Q: What is the target, and where does the binder meet it?

A: It is the cytotoxic translational repressor of a toxin-antitoxin stability system from Hyphomicrobiales, possibly just one domain. The binder, an antibody Fv, sits against a helical face and the neighbouring strands. Every structure and outcome here is computed, and none is measured.

Q: The target sequence is MKQVIYLAAAIKSLRKHQSDAARIVAKITIYAETPEAMANNIKKLVGSDEMRLRVGDYRIIFTETENEIIVSRIGPRGSIYE

The starting binder, numbered sequentially along each chain, is VH: EVQLVESGGGLIQPGGSLRLSCAASGFRFEFYDMSWVRQAPGKGLEWVSVIYIDGDTNYADSVKGRFTISRDNSKNTLYLQMSSLRAEDTAVYYCARLDFGFFRYWGQGTMVTVSS VL: DIQMTQSPFTLSASVGDRVTITCRASQSIGESLNWYQQKPGKAPKLLIYAASYLASGVPSRFSGSESGTDFTLTISSLQPEDFATYYCQQSYSNRYTFGQGTKVEIK

Structure prediction before any mutation:
């Protein structure tokens, strides 16, 4: 399975949304372990190498290498898009 | 493959000092919070200390002021400096990697015995 | 600190039994509850994270659930290799705490 790395902005968002953090982290962990289980919640972002994972009202923006999932942003859907 | 290997345990007299080390491999060490968890013989698990990726630390009340957690990201090594040791500090000390709230990987532990 | 109270402290069961272990938090912690298995002489092993999700490689006979501040680990059909001590741990605060443990003994 791929290792999950959270960048500073993602960590800050998880701390801000403490009551939902465990659920968000769990869904990212499931994606790292069994990506097909999250297939309906994944979207490739147009014009970049970034992917989006949907968890309830939250969106997780990440990139993926051979061995790692690198989470750059986490936030509610209304505030996560550029 | 993720590996955590603790060392530095042993027998020490009350009031003594000891430094534990944990050598980490198989992941990018600098991106993970790291923790020490201990277990006295025949007893349950007790969280001891955490060091975050930004360098901030936190301690259980039972060790605050006596133990210092630190890390060296260039050597992929976690440390626990223990001082003013007491008999109740006798335990197996585990190094563990946190995956944002849960202890995903554990070492096999190093035994610290504080006895006269 | 958030206190985690496990019950029972010890239980004895036969192979094939349904086993239930409970963990109660002293305050609301959402889903920030994890379960670990520890066999004698071994390091703990993660079983369940975020109250209900099985860690990779954990048999499907293990499950977790929550209701308010009560969390339950269930083994649907106890196997001989399930002889172990089980711990809950909260991650809601940055001062992590474990329950005192539940020892499961096979009759």
């Amino acid at each position: 399975m791929k290792q999950v790395i959270y960048l500073a902005a993602a960590i800050k968002s998880l701390r801000k949304h403490q009551s939902d953090a465990a659920r968000i982290v769990a869904k990212i962990t499931i994606y790292a372990e069994t990506p097909e289980a999250m297939a309906n919640n994944i979207k490739k972002l147009v014009g970049s190498d970034e992917m989006r994972l949907r968890v309830g009202d939250y969106r997780i923006i990440f990139t993926e290498t051979e061995n790692e999932i690198i989470v750059s942003r986490i936030g509610p859907r209304g505030s996560i898009y550029e | 493959e993720v590996q955590l290997v603790e060392s530095g345990g042993g027998l020490i007299q009350p009031g003594g000092s000891l430094r534990l080390s944990c050598a980490a491999s198989g992941f990018r060490f600098e991106f993970y919070d790291m923790s020490w968890v201990r277990q006295a013989p025949g007893k349950g698990l007790e969280w001891v200390s955490v060091i975050y990726i930004d360098g901030d630390t936190n301690y259980a009340d039972s060790v605050k002021g006596r133990f210092t957690i630190s890390r060296d990201n260039s050597k992929n090594t976690l440390y626990l400096q223990m001082s003013s040791l007491r008999a109740e500090d006798t335990a197996v000390y585990y190094c563990a990697r946190l995956d944002f709230g849960f202890f995903r990987y554990w070492g096999q532990g190093t035994m610290v015995t504080v006895s006269s | 600190d958030i206190q985690m109270t496990q019950s029972p402290f010890t239980l004895s069961a036969s192979v094939g039994d349904r086993v239930t272990i409970t963990c109660r938090a002293s305050q609301s912690i959402g889903e920030s509850l994890n379960w670990y298995q520890q066999k004698p002489g071994k390091a703990p092993k993660l079983l369940i994270y975020a109250a209900s999700y099985l860690a990779s490689g954990v048999p499907s006979r293990f499950s977790g659930s929550e209701s308010g501040t009560d969390f339950t680990l269930t083994i649907s059909s106890l196997q001989p290799e399930d002889f172990a001590t089980y711990y809950c741990q909260q991650s809601y605060s940055n001062r992590y705490t474990f329950g005192q443990g539940t020892k499961v003994e096979i009759k």

The baseline means the best design so far. The first mutant changes heavy-chain arginine 104 to serine, where the arginine forms a salt bridge with target Glu33. How would you characterise the effect?

A: Unfavourable: predicted binding suffers. Serine makes no steady contact, probably because it is too short to reach. A new salt bridge between heavy-chain Asp54 and target Arg15 does not compensate.

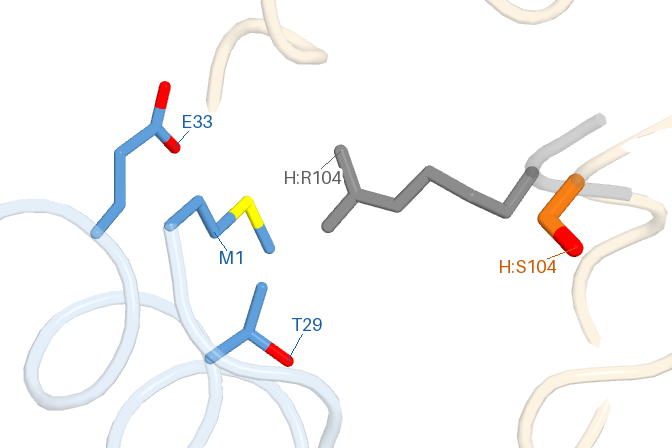
Heavy-chain arginine 104 to serine, with the old side chain gray, the new one orange, and target Met1, Thr29 and Glu33 blue. Throughout, dashed lines are the polar contacts of just the one model drawn; the description keeps to bonds found in a majority of the models.

Q: Light-chain Ala50 packs against target Ala22. What is the net effect of alanine 50 to glutamate?

A: A large net loss in predicted binding. The mutant has no reliable pose, so its contacts are unknown. A snug spot against a helix probably cannot accommodate a longer, charged side chain.

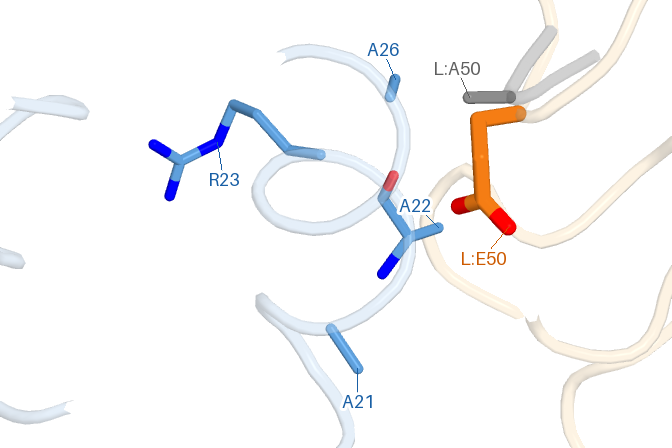
Light-chain alanine 50 to glutamate, overlaid on the baseline pose near target Ala22, Arg23 and Ala26.

Q: Light-chain Ser32 just grazes target Ala22. Would you expect serine 32 to glutamate to destabilise the complex?

A: Yes, it is predicted to be much less stable, and the binder's placement becomes uncertain. The light contact may mean that serine fills a gap with little room for anything larger.

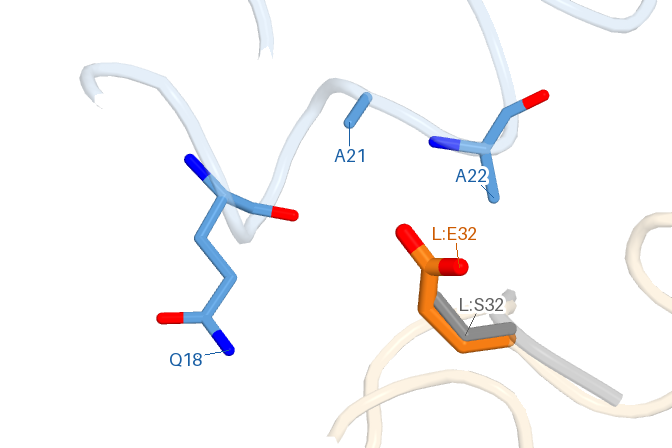
Light-chain serine 32 to glutamate, overlaid on the baseline pose near target Gln18, Ala21 and Ala22.

Q: Next come heavy-chain tyrosine 32 to methionine and light-chain tyrosine 92 to asparagine. Tyr32 hydrogen-bonds to the backbone of target Val4 and packs on Ile5. Tyr92 packs on target Gln18 and bonds to it through its own backbone. What is the expected affinity change?

A: A predicted decrease. Met32 rests on target Gln3 instead, and Asn92 keeps the backbone bond without the packing. Heavy-chain Arg97 loses its bond to Gln3, while heavy-chain Arg28 gains one and the Asp54 bridge appears again. Losing either aromatic ring could be responsible.

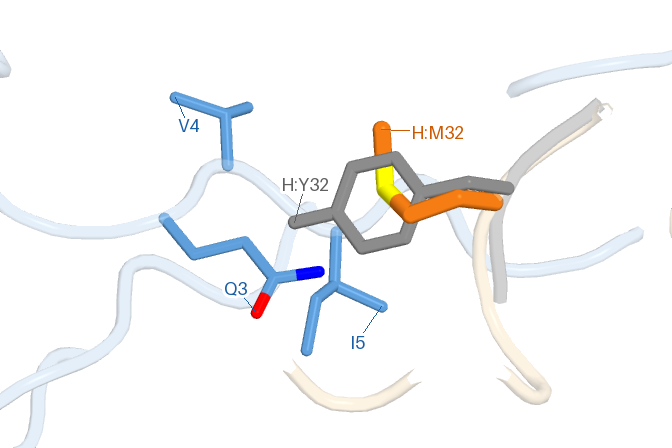
Heavy-chain tyrosine 32 to methionine beside target Gln3, Val4 and Ile5.

Q: Heavy-chain Arg28 packs on target Ile5 and pairs with Glu68, while heavy-chain Phe102 brushes target Val25 and Thr29. Does arginine 28 to threonine with phenylalanine 102 to aspartate reduce affinity?

A: Yes, predicted affinity falls sharply, and no dependable pose emerges. Threonine cannot form a salt bridge, and aspartate would put a charge beside a largely nonpolar patch. Either might do the damage.

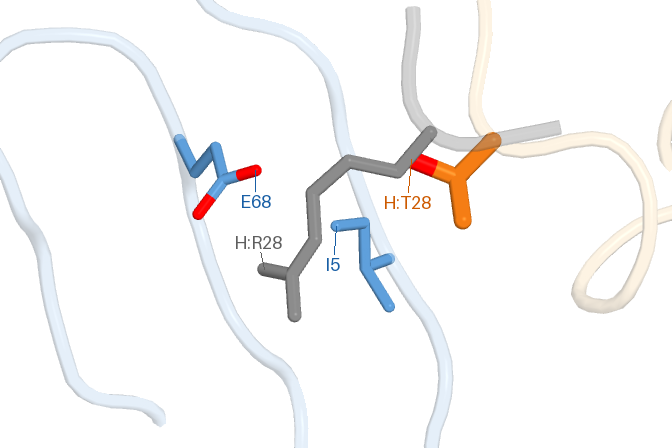
Heavy-chain arginine 28 to threonine beside target Ile5 and Glu68.

Q: Light-chain Ala55 has no steady target contact. How would you characterise alanine 55 to arginine?

A: Strongly favourable: predicted binding improves greatly, and this becomes the baseline. Arg55 only skims target Glu33, but packing appears nearby: heavy-chain Phe102 on target Thr29, heavy-chain Arg104 on Met1, and light-chain Tyr49 on Ile30. Positive charge near Glu33 may help this edge settle, though so faint a contact hardly explains the size of the gain.

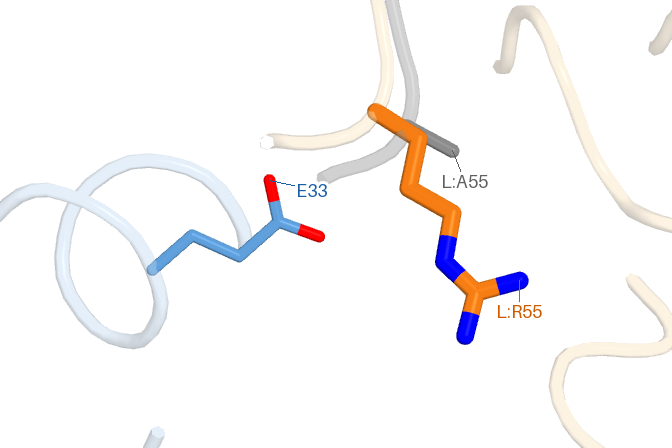
Light-chain alanine 55 to arginine beside target Glu33.

Q: Light-chain Ser32 still grazes target Ala22. Light-chain Tyr49, a framework residue, packs on target Ala26, Thr29 and Ile30 and hydrogen-bonds to Glu33. What is the net effect of serine 32 to threonine with tyrosine 49 to arginine?

A: A large predicted loss, with no trustworthy pose. Threonine's extra methyl may crowd Ala22, or flexible arginine may replace the flat ring poorly. This mutant cannot separate the two.

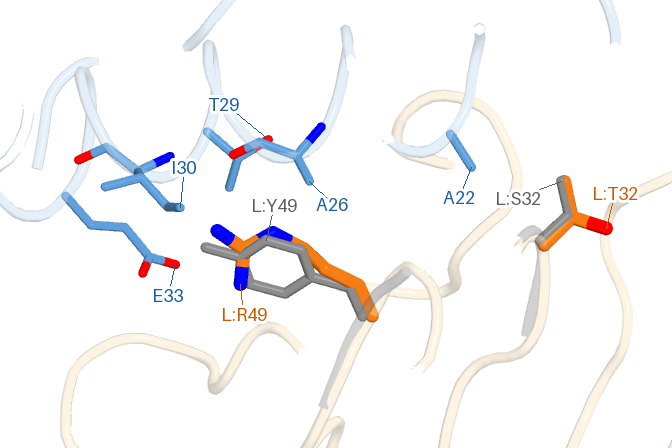
Light-chain tyrosine 49 to arginine and serine 32 to threonine, overlaid on the baseline pose near target Ala22, Ala26, Thr29 and Glu33.

Q: Heavy-chain Arg97 hydrogen-bonds to target Gln3, and light-chain Ala50 rests on target Ala22. Would heavy-chain arginine 97 to leucine with light-chain alanine 50 to valine destabilise the complex?

A: Yes, the modelled complex is far less stable. Leu97 makes no steady contact, while Val50 reaches both Ala22 and Ala26. Heavy-chain Tyr32, Phe100 and Phe102 lose packing on target Val4, Ile11 and Thr29 respectively, with Phe102 moving to Val25. The missing bond, the added bulk or both may shift the binder.

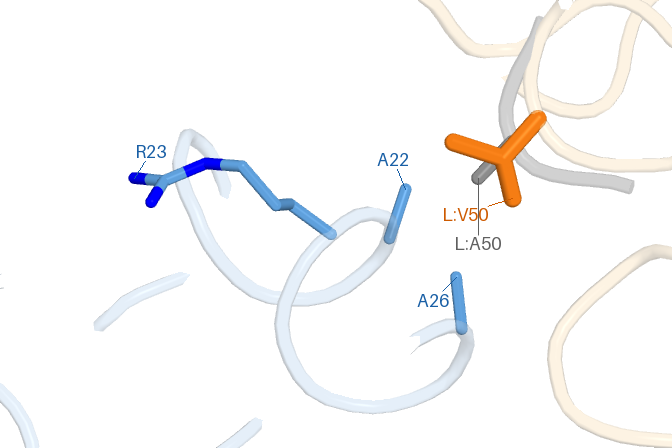
Light-chain alanine 50 to valine beside target Ala22, Arg23 and Ala26.

Q: Light-chain Tyr92 has its packing and backbone bond with target Gln18. What affinity change is expected for tyrosine 92 to tryptophan?

A: A predicted increase, so the substitution is kept. Trp92 preserves both interactions and also packs on target Ser19. A backbone bond needs no particular side chain, and the broader ring probably helps by covering more of the helix.

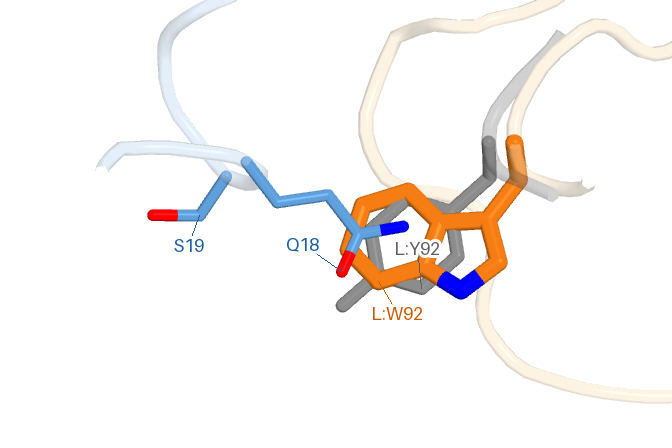
Light-chain tyrosine 92 to tryptophan beside target Gln18 and Ser19.

Q: Back at light-chain Ser32, with its faint touch on target Ala22, does serine 32 to isoleucine reduce affinity?

A: Yes, computed affinity drops steeply. Ile32 does pack on Ala22, and some heavy-chain contacts appear. However, light-chain Trp92 loses packing on target Gln18, heavy-chain Arg104 loses packing on Glu33, and heavy-chain Tyr105 loses a bond to Gln3. Since charged and nonpolar replacements both fare badly, size is the likely problem.

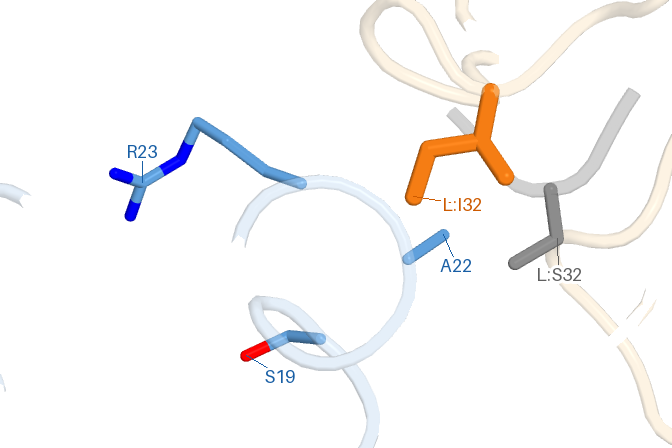
Light-chain serine 32 to isoleucine beside target Ser19, Ala22 and Arg23.

Q: Neither light-chain Gly30 nor light-chain Asn94 has a steady target contact. How would you characterise glycine 30 to serine with asparagine 94 to arginine?

A: Favourable: predicted binding improves, and both join the baseline. Ser30 packs on target Ser19 and hydrogen-bonds to its backbone. Arg94 lies near target Arg15, where like charges would normally repel. The serine contact is the easier explanation, but neither substitution is tested alone.

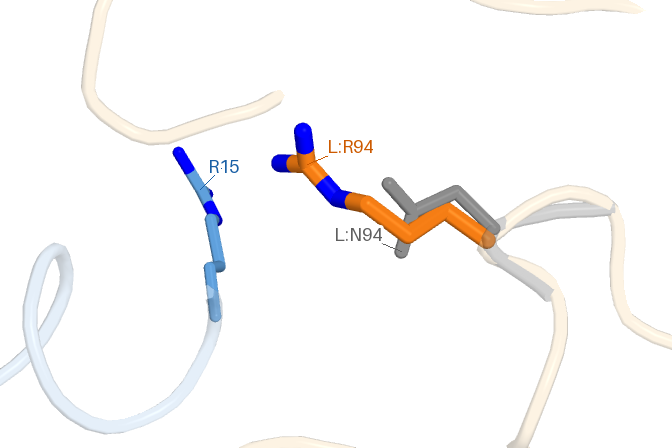
Light-chain asparagine 94 to arginine beside target Arg15.

Q: Heavy-chain Phe31 packs on target Ile5. Heavy-chain Tyr32 packs on target Val4 and Ile5 and bonds to the Val4 backbone. What is the net effect of phenylalanine 31 to isoleucine with tyrosine 32 to histidine?

A: A large loss in predicted binding. Ile31 still meets Ile5, but His32 only brushes target Gln3 and Val4. Heavy-chain Arg97 loses its bond, Phe100 trades target Ile11 for Tyr6, and Phe102 leaves Thr29. Like the methionine mutant, this suggests that tyrosine's reach and hydroxyl anchor the strand, although both mutants carry a second change.

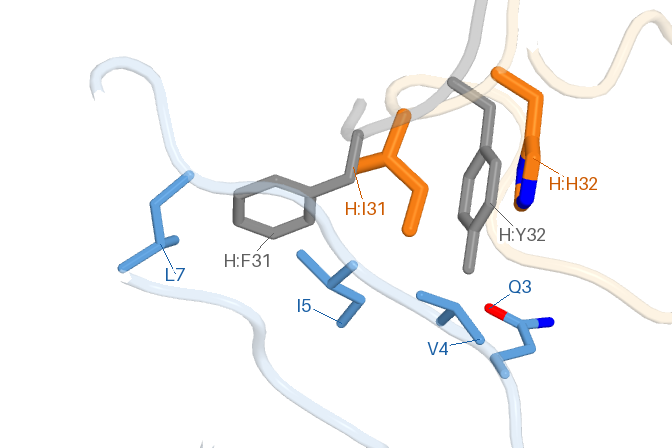
Heavy-chain tyrosine 32 to histidine and phenylalanine 31 to isoleucine beside target Gln3, Val4 and Ile5.

Q: Heavy-chain Arg104 now packs on target Met1 and Glu33 and retains its salt bridge. Would arginine 104 to leucine destabilise the complex?

A: No, predicted stability stays about the same, and the baseline stands. Leu104 barely reaches Met1, but light-chain Arg55 takes over the bridge to Glu33. Heavy-chain Phe102 adds packing on target Val25, and light-chain Tyr53 on Arg23. The earlier serine mutant lacks Arg55, which may explain the different outcomes.

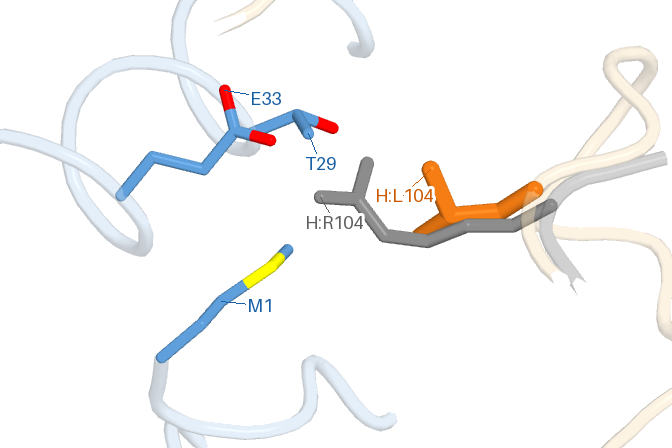
Heavy-chain arginine 104 to leucine beside target Met1, Thr29 and Glu33.

Q: Light-chain Ser30 packs on and bonds to target Ser19, and light-chain Leu54 skims target Glu33. What affinity change is expected for serine 30 to leucine with leucine 54 to glutamate?

A: None to speak of in the predictions, and neither is kept. Leu30 holds the packing without the hydrogen bond, Glu54 stays marginal, and light-chain Tyr49 slips off target Ile30. The bond to Ser19 may therefore be dispensable, unless the two effects cancel.

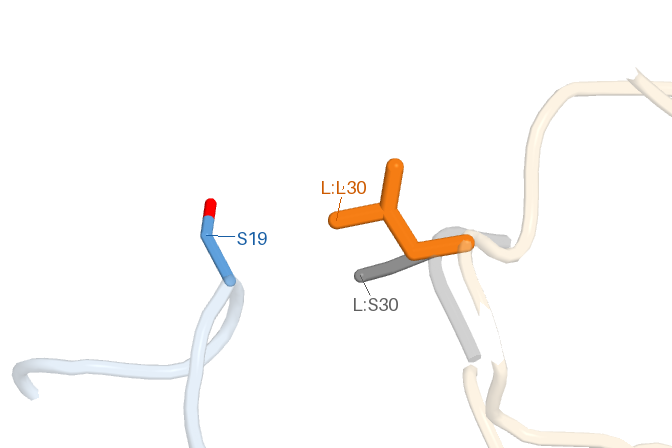
Light-chain serine 30 to leucine beside target Ser19.

Q: Light-chain Tyr49 packs on target Ala26, Thr29, Ile30 and Glu33, with a hydrogen bond to Glu33. Does tyrosine 49 to histidine reduce affinity?

A: No, predicted affinity is about steady, and the baseline is unchanged. His49 retains only the packing on Ala26 and Thr29. A flat ring over those residues may be sufficient, and the arginine tried earlier has none.

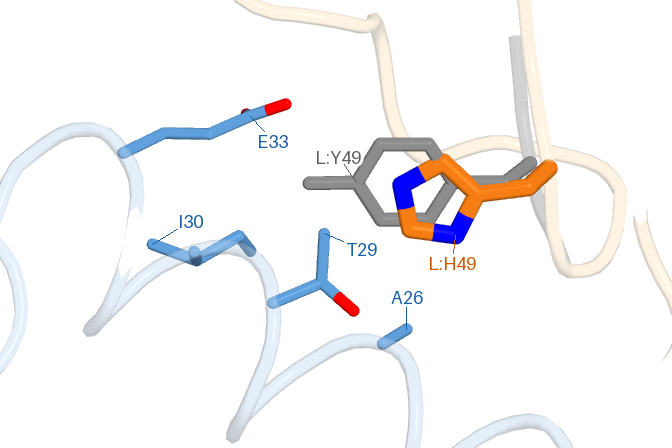
Light-chain tyrosine 49 to histidine beside target Ala26, Thr29, Ile30 and Glu33.

Q: Which design is best overall?

A: The one with light-chain glycine 30 to serine, alanine 55 to arginine, tyrosine 92 to tryptophan and asparagine 94 to arginine. It is predicted to bind far better than the starting design, with a confidently modelled interface.

Its sequence is VH: EVQLVESGGGLIQPGGSLRLSCAASGFRFEFYDMSWVRQAPGKGLEWVSVIYIDGDTNYADSVKGRFTISRDNSKNTLYLQMSSLRAEDTAVYYCARLDFGFFRYWGQGTMVTVSS VL: DIQMTQSPFTLSASVGDRVTITCRASQSISESLNWYQQKPGKAPKLLIYAASYLRSGVPSRFSGSESGTDFTLTISSLQPEDFATYYCQQSWSRRYTFGQGTKVEIK

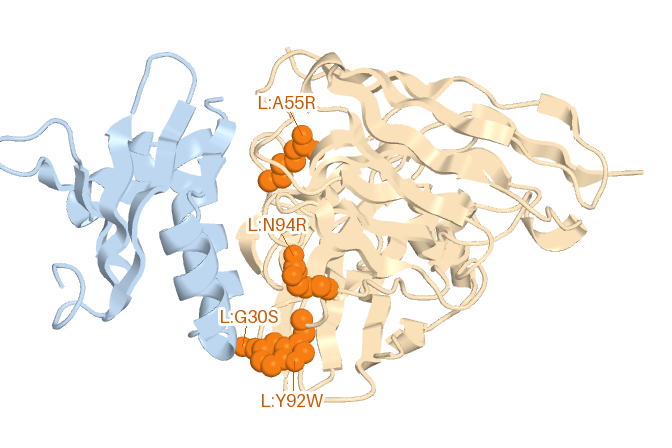
The whole final complex, with the target pale blue, the binder pale orange and side chains that differ from the start as orange spheres.

Q: What does this target want from a binder?

A: Along the strands, the predictions favour keeping heavy-chain Tyr32 and Phe31 at target Val4 and Ile5, Arg97 at Gln3 and Arg28 at Glu68, though that evidence comes from paired substitutions. Heavy-chain Phe100, never varied, covers hydrophobic target Ile11, Leu14 and Val25, with Phe102 on Thr29.

On the light chain, they favour a broad aromatic at position 92 over target Gln18 and Ser19, a ring at 49 over Ala26 and Thr29, and small residues at 32 and 50 facing Ala22. Target Glu33 appears to want a positive partner, with light-chain Arg55 giving the largest single gain.

Avoid bulk or negative charge beside target Ala22, and avoid judging a substitution by its own new contacts, since closer packing in one place can come with losses elsewhere.